# A minibinder against the XisI-like excision controlling factor

A phenylalanine sat in a loop of the target, with an aspartate and an arginine just before it in the chain and a pair of glutamates soon after. This mix of aromatic and charged side chains marked the site on the XisI-like fdxN element excision controlling factor protein from Cyanophyceae, which was paired with a helical minibinder of 73 residues. All structures and binding outcomes here were computed, reflecting how good the modelled interface looked, and none was tested by experiment.

Target sequence: METLTYKQLIQDIIQNYADKHPQNQPIETQIVFDPQNHHYLLLYVGWEGEKQIYGCPIHVDIKDNKFWIQRDFTEEGIASQLLEAGVSKENIVLGFRSPFNRQFTDFAAS

Starting binder sequence: GDEFGSYYSPLFYGLRRRIRRLIRELLKEDPDISLEEVFRIIQDEVQDFDDEDKEEVLQIIITEYRIALRELR

The predicted pose of the binder on its target:
Amino acid sequence: METLTYKQLIQDIIQNYADKHPQNQPIETQIVFDPQNHHYLLLYVGWEGEKQIYGCPIHVDIKDNKFWIQRDFTEEGIASQLLEAGVSKENIVLGFRSPFNRQFTDFAAS
Amino acid sequence: GDEFGSYYSPLFYGLRRRIRRLIRELLKEDPDISLEEVFRIIQDEVQDFDDEDKEEVLQIIITEYRIALRELR
Repeated sequence: METLTYKQLIQDIIQNYADKHPQNQPIETQIVFDPQNHHYLLLYVGWEGEKQIYGCPIHVDIKDNKFWIQRDFTEEGIASQLLEAGVSKENIVLGFRSPFNRQFTDFAAS
Repeated sequence: GDEFGSYYSPLFYGLRRRIRRLIRELLKEDPDISLEEVFRIIQDEVQDFDDEDKEEVLQIIITEYRIALRELR
């Protein structure tokens, strides 16, 4: 039950981010949602002048009924948006932190 | 303009704005805060495991710290 609600929430967060930050050619925004395996990503792919752009500002997984924030280059922060939507901090993992360093946050270690 | 296209990399746009905000808040609380202390504080907030991203974050912090100091003076 919560996993289905979590799927909708993270997809909405990522889609809203993409809508608020449109990119012009030759940079493409690619949204990759895999609800079966619980991977939710936003990528930028293309070129800025002679510099290739290939990267992922947002990557969130849902594992064991928790949000795993694997990458978050947003200004506001994905964890903050999840908290504002009512997700408990015990259901948020800062996956971009080492397992050791997660112990010193307000969020879940795993 | 188009001459400044490299400043508009979408990969780091949001993170650069977050770092700018954090540095300005730190300088409000302690106008004498050193770059080394700023690095320590901000690395904990935005750390990731990719060494090349850490290098880009380092350069962003240096740039935004220097800009914020000039604005105080």

In the starting model, binder helix 1 laid F12 and L15 against target F73, while its R17, R18 and R21 reached target D72 and E75. Helices 2 and 3 met target R97 and R71, respectively. Every mutation was made in the binder, and each mutant was compared with the reference, meaning the best design up to that point.

## Helix 2 and the target's R97

The double mutation D44R and E45Q was predicted to be neutral, and the starting design remained the reference. Binder position 44 hydrogen-bonded to target R97 through its backbone both before and after, which may explain why reversing the side chain's charge was tolerated. Position 45 only grazed the target as either glutamate or glutamine.

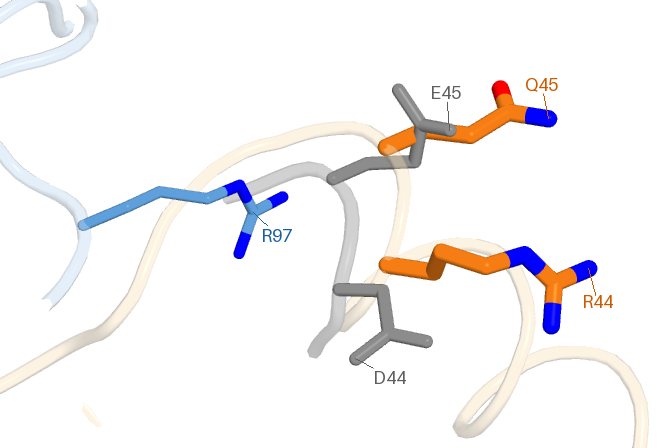
D44R and E45Q beside target R97, with old side chains in gray, new ones in orange and target residues in blue. Only one of the repeated predictions is pictured each time, with dashes for its possible hydrogen bonds; the text counts only contacts that most of the models share.

## Helix 1 and the loop leading into it

With G14Y and R18M, the binder was predicted to bind far more weakly, and the pair was dropped. Binder G14 had lain at the edge of target F73, T74 and E75, while R18 had formed a salt bridge with target D72 and hydrogen bonds to the backbone of D72 and T74. The mutant could not be placed reliably. A tyrosine may have been too bulky, and methionine lacked arginine's charge and hydrogen-bond donors, but the two effects could not be separated.

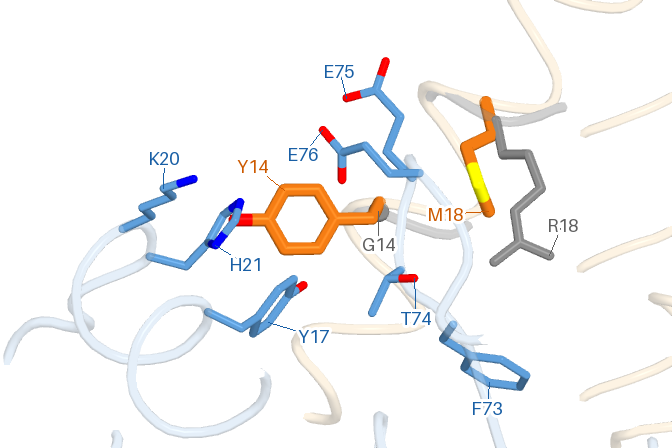
G14Y and R18M laid onto the earlier design's pose, near target Y17, H21, F73, T74 and E75.

The mutant carrying L11Q and F12Y was predicted to bind more tightly and became the reference. Binder Q11 kept the leucine's packing against target G55 and P57, and its amide added hydrogen bonds to target R71 and the backbone of C56. Y12 rested on target F73 as the phenylalanine had, and binder D48 gained contact with target S98. The new polar bonds offered a plausible reason, although this mutant alone could not apportion the gain.

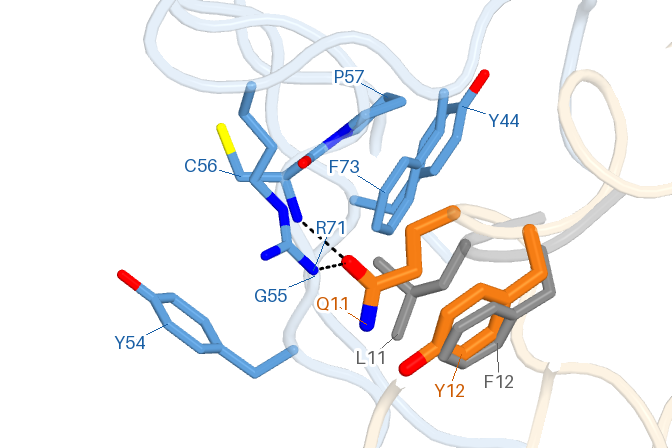
L11Q and F12Y with target G55, C56, P57, R71 and F73.

Y8L was predicted to be beneficial and was carried forward. Neither tyrosine nor leucine at this binder loop position made lasting contact with the target. A hydrogen bond appeared elsewhere, between binder R17 and target H21, but nothing at position 8 itself explained the result.

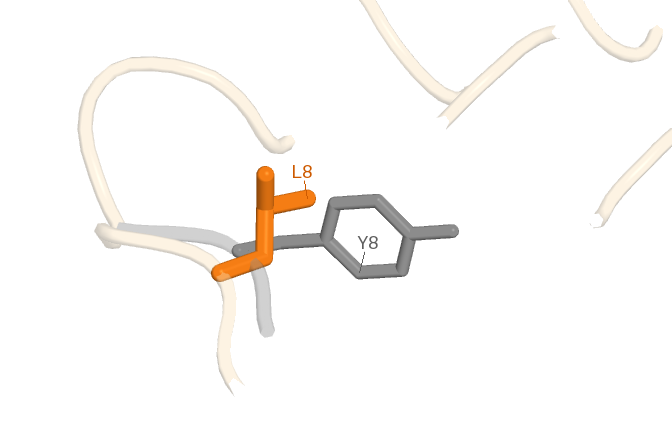
Y8L, with no target residue near enough to be drawn.

L15R was predicted to be strongly deleterious and was not kept. Binder L15 had held target F73 both by side-chain packing and by a hydrogen bond between the two backbones. With arginine, the model found no dependable binding arrangement. A long, charged side chain probably suited this close, nonpolar contact poorly.

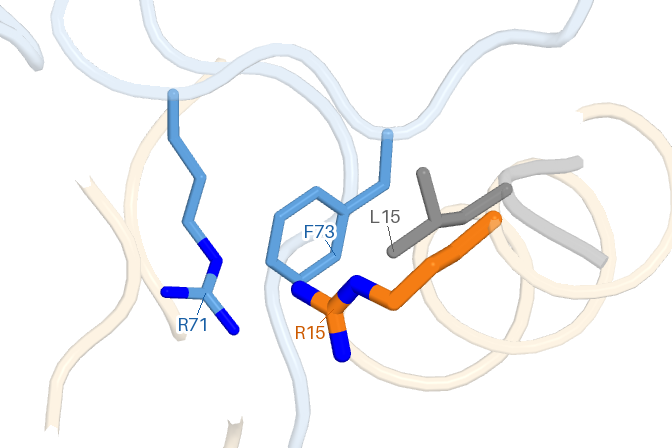
L15R superimposed on the earlier design's pose, beside target R71 and F73.

Combining R21H with E45Q gave much weaker predicted binding, so the reference stood. Binder R21 had engaged target E75 through a salt bridge and a hydrogen bond to its backbone, whereas the shorter, largely uncharged histidine made no stable contact. Q45 lost a marginal contact with target R97, and the bond from binder R17 to target H21 disappeared. New packing against target P57 and F96 did not compensate. Since E45Q had been tolerated alongside D44R, R21H was the likelier cause.

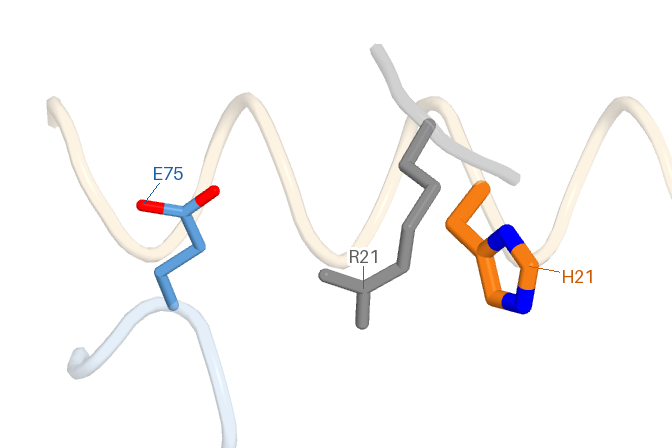
R21H next to target E75.

## The surface around target F73 and R97

F39L and Q47E together were predicted to tighten binding, and both entered the reference. Binder Q47, in the loop after helix 2, had only skimmed target R97 and N101. As a glutamate it formed a salt bridge with R97, and neighbouring binder D48 gained one too. Position 39 stayed off the interface in both forms. Charge pairing was therefore the more evident explanation, though an indirect contribution from F39L remained possible.

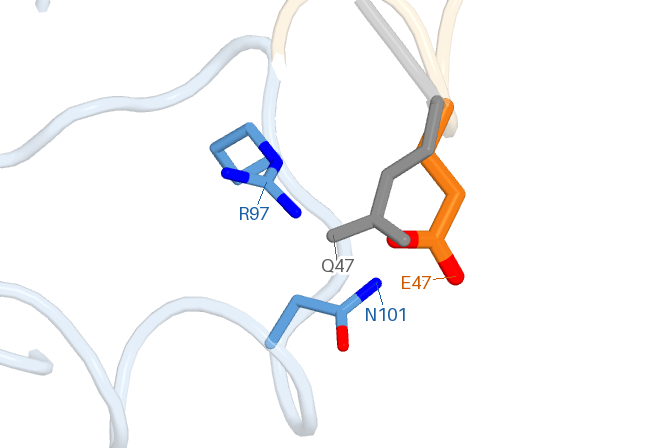
Q47E with target R97 and N101.

The reversion Y12F was predicted to bind much more weakly, and tyrosine was retained. Either ring lay against target F73, so the local contacts did not explain the difference. Elsewhere, binder R21 lost its salt bridge with target E75, and binder D53 lost its packing against F73. The hydroxyl may have helped to seat the wider interface, which suggested that F12Y had contributed to the earlier gain made alongside L11Q.

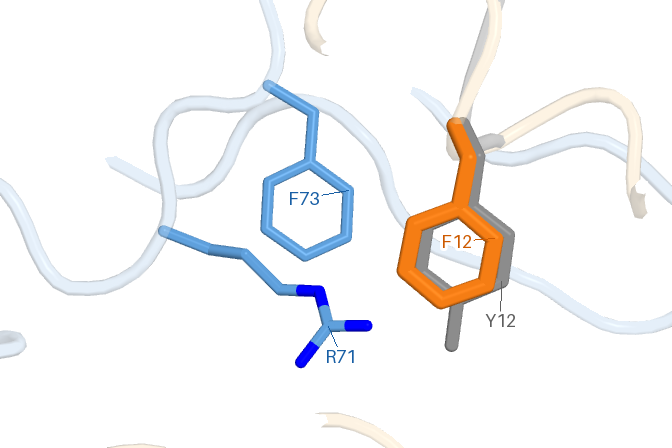
Y12F beside target R71 and F73.

The pair V46Y and F49L was predicted to be beneficial, making this mutant the reference. Binder position 46 had no persistent target contact before or after, and L49 leaned on target F73 just as F49 had. Nearby, binder E47 gained a hydrogen bond to target N101, and the backbone of binder D44 recovered its bond to target R97. The end of helix 2 and its loop may have settled more favorably, but neither mutation was tested alone.

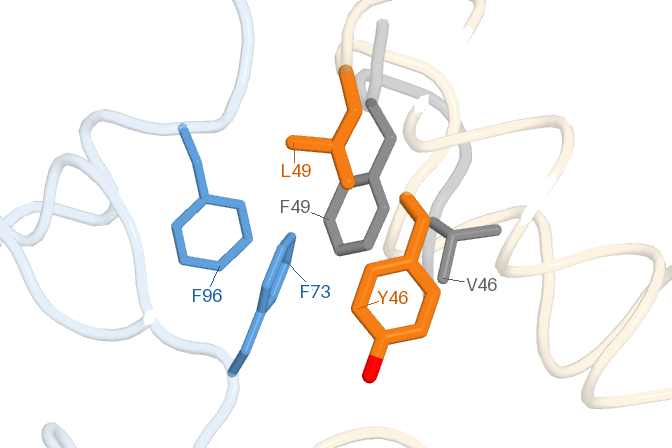
F49L and V46Y near target F73 and F96.

E45Q with L49D was predicted to be highly deleterious and was discarded. Binder position 45 remained at the fringe of target F96 and R97, but D49 gave up nearly all of the leucine's contact with target F73. Binder Q11 also lost its hydrogen bonds to target C56 and R71. Placing a carboxylate where a nonpolar side chain had covered the aromatic ring seemed the more probable source of the loss.

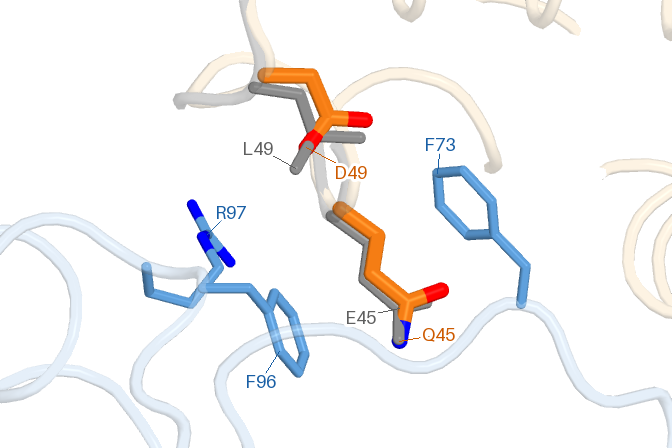
L49D and E45Q with target F73, F96 and R97.

## The target's acidic stretch from D72 to E75

On its own, R18F was predicted to weaken binding greatly, and arginine stayed. In the reference, binder R18 formed a salt bridge with target D72 and lay against E75. The phenylalanine instead packed against target F73 and F96, and the binder shifted on the target. Binder P10 traded target Y44 for I27 and E48, S9 replaced Y7 as the partner of target K51, and Q11 lost its bond to target C56. Aromatic packing was apparently a poor exchange for a charge pair that may have kept helix 1 in register.

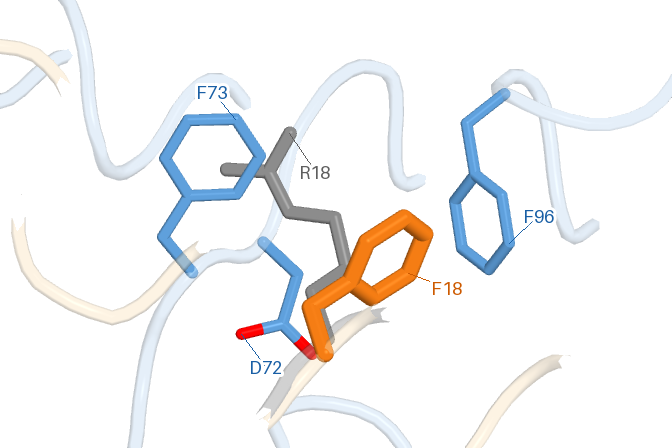
R18F with target D72, F73 and F96, the old binder laid onto the new pose.

The G14P and R21I mutant was also predicted to bind far more weakly and was set aside. Binder P14 pressed against target T74, where glycine had made only glancing contact. I21 touched target E75 but could not supply arginine's hydrogen bond to its backbone. Proline, which has no backbone amide hydrogen, may also have strained helix 1, so either mutation could have been responsible.

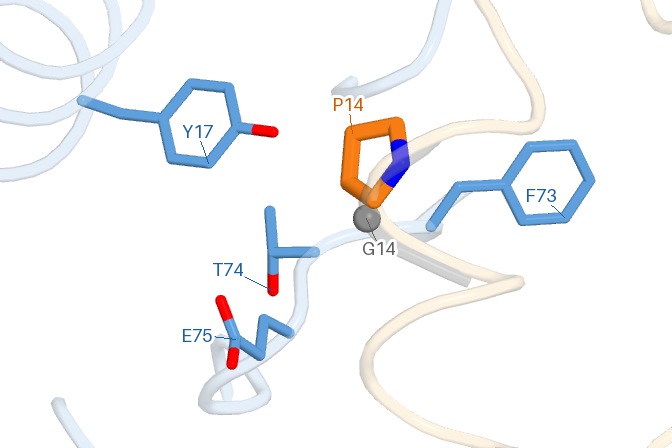
G14P among target Y17, F73, T74 and E75.

## The flanks of the interface

D44F left predicted binding essentially unchanged and was not adopted. The hydrogen bond from the binder's backbone at this position to target R97 gave way to a faint contact. Together with the earlier arginine mutant, this suggested that neither the aspartate nor its backbone bond was essential.

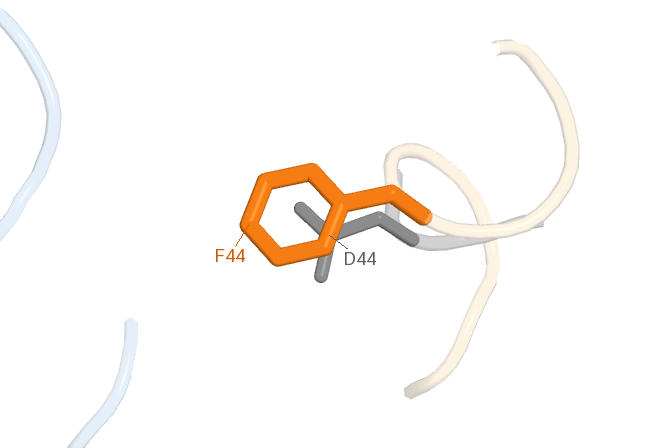
D44F, with no target residue within drawing range.

P10I and D53M were jointly predicted to be neutral, leaving the reference as it was. Binder I10 kept contact with target Y44 and exchanged target I53 for Q23. In helix 3, M53 packed against target R71 and F73 but lacked the aspartate's salt bridge to R71. Binder Q11 also lost its bond to R71, while the backbone of binder E45 gained one to target R97. The new contacts may have offset the lost polar ones.

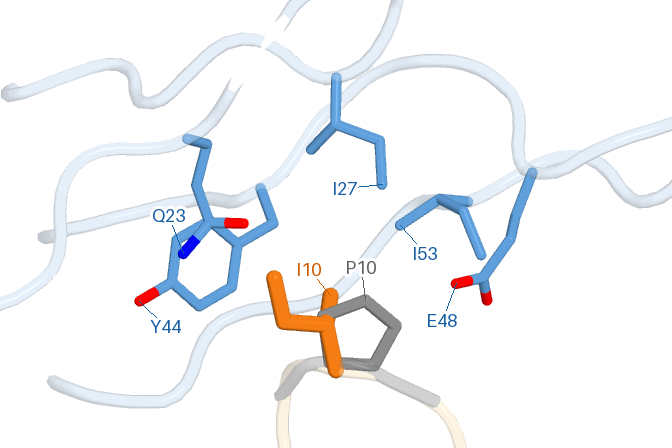
P10I with target Q23, I27, Y44, E48 and I53.

## The face of helix 1 against target F73

For L15P with R18V, the prediction was much weaker binding, and neither was kept. The mutant had no trustworthy placement on the target. Proline probably distorted the helix where binder L15 had met target F73 backbone to backbone, and valine could not reproduce the salt bridge from binder R18 to target D72. Their separate shares were unknown.

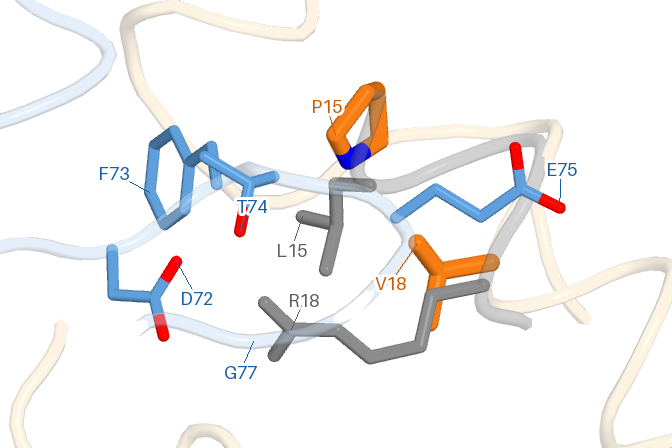
L15P and R18V laid onto the earlier design's pose, with target D72, F73, T74, E75 and G77.

The mutant with Q11M and L15F was predicted to bind about as tightly as the reference and did not replace it. Binder F15 preserved both the packing and the backbone hydrogen bond with target F73. M11 lost the glutamine's bonds to target C56 and R71 but lay against target G55, P57 and F73, and the backbone of binder E45 gained a bond to target R97. Broader nonpolar contact may have made up for the missing hydrogen bonds.

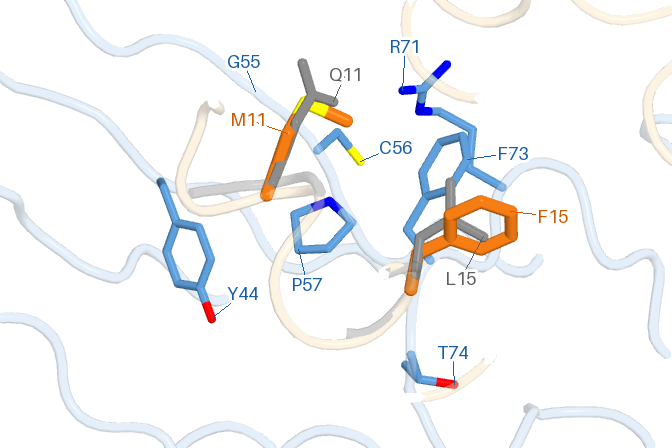
Q11M and L15F near target G55, C56, P57, R71 and F73.

## The interface as a whole

The best design was the reference established by V46Y and F49L. It carried Y8L, L11Q, F12Y, F39L, V46Y, Q47E and F49L, had a confidently modelled interface, and was predicted to bind far more tightly than the starting binder.

Final binder sequence: GDEFGSYLSPQYYGLRRRIRRLIRELLKEDPDISLEEVLRIIQDEYEDLDDEDKEEVLQIIITEYRIALRELR

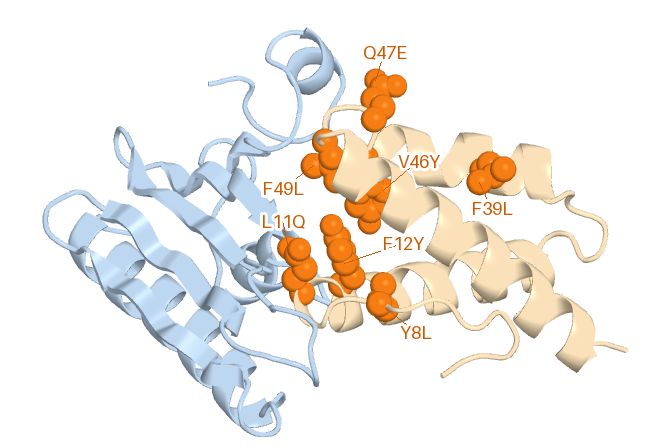
The whole final complex, with the target in pale blue, the binder in pale orange and side chains that differ from the start as orange spheres.

The predictions favored a binder that surrounded target F73 with aromatic and nonpolar side chains: tyrosine in preference to phenylalanine at position 12, and leucine at 15 and 49, where phenylalanine also made the contact. They favored arginine at binder position 18, facing target D72, and probably at 21, facing target E75, although that evidence came from double mutants. Acidic residues at binder positions 47 and 48 suited target R97 and N101. Position 11 accommodated either a hydrogen-bonding glutamine or, alongside L15F, a methionine, while positions 10, 44 and 53 tolerated the replacements tried.

The models disfavored charge against target F73 at binder positions 15 and 49, removal of R18 or R21, proline at 14 or 15, and tyrosine in place of G14. Among these, only L15R and R18F were isolated, so the other cautions remained inferences from paired mutations.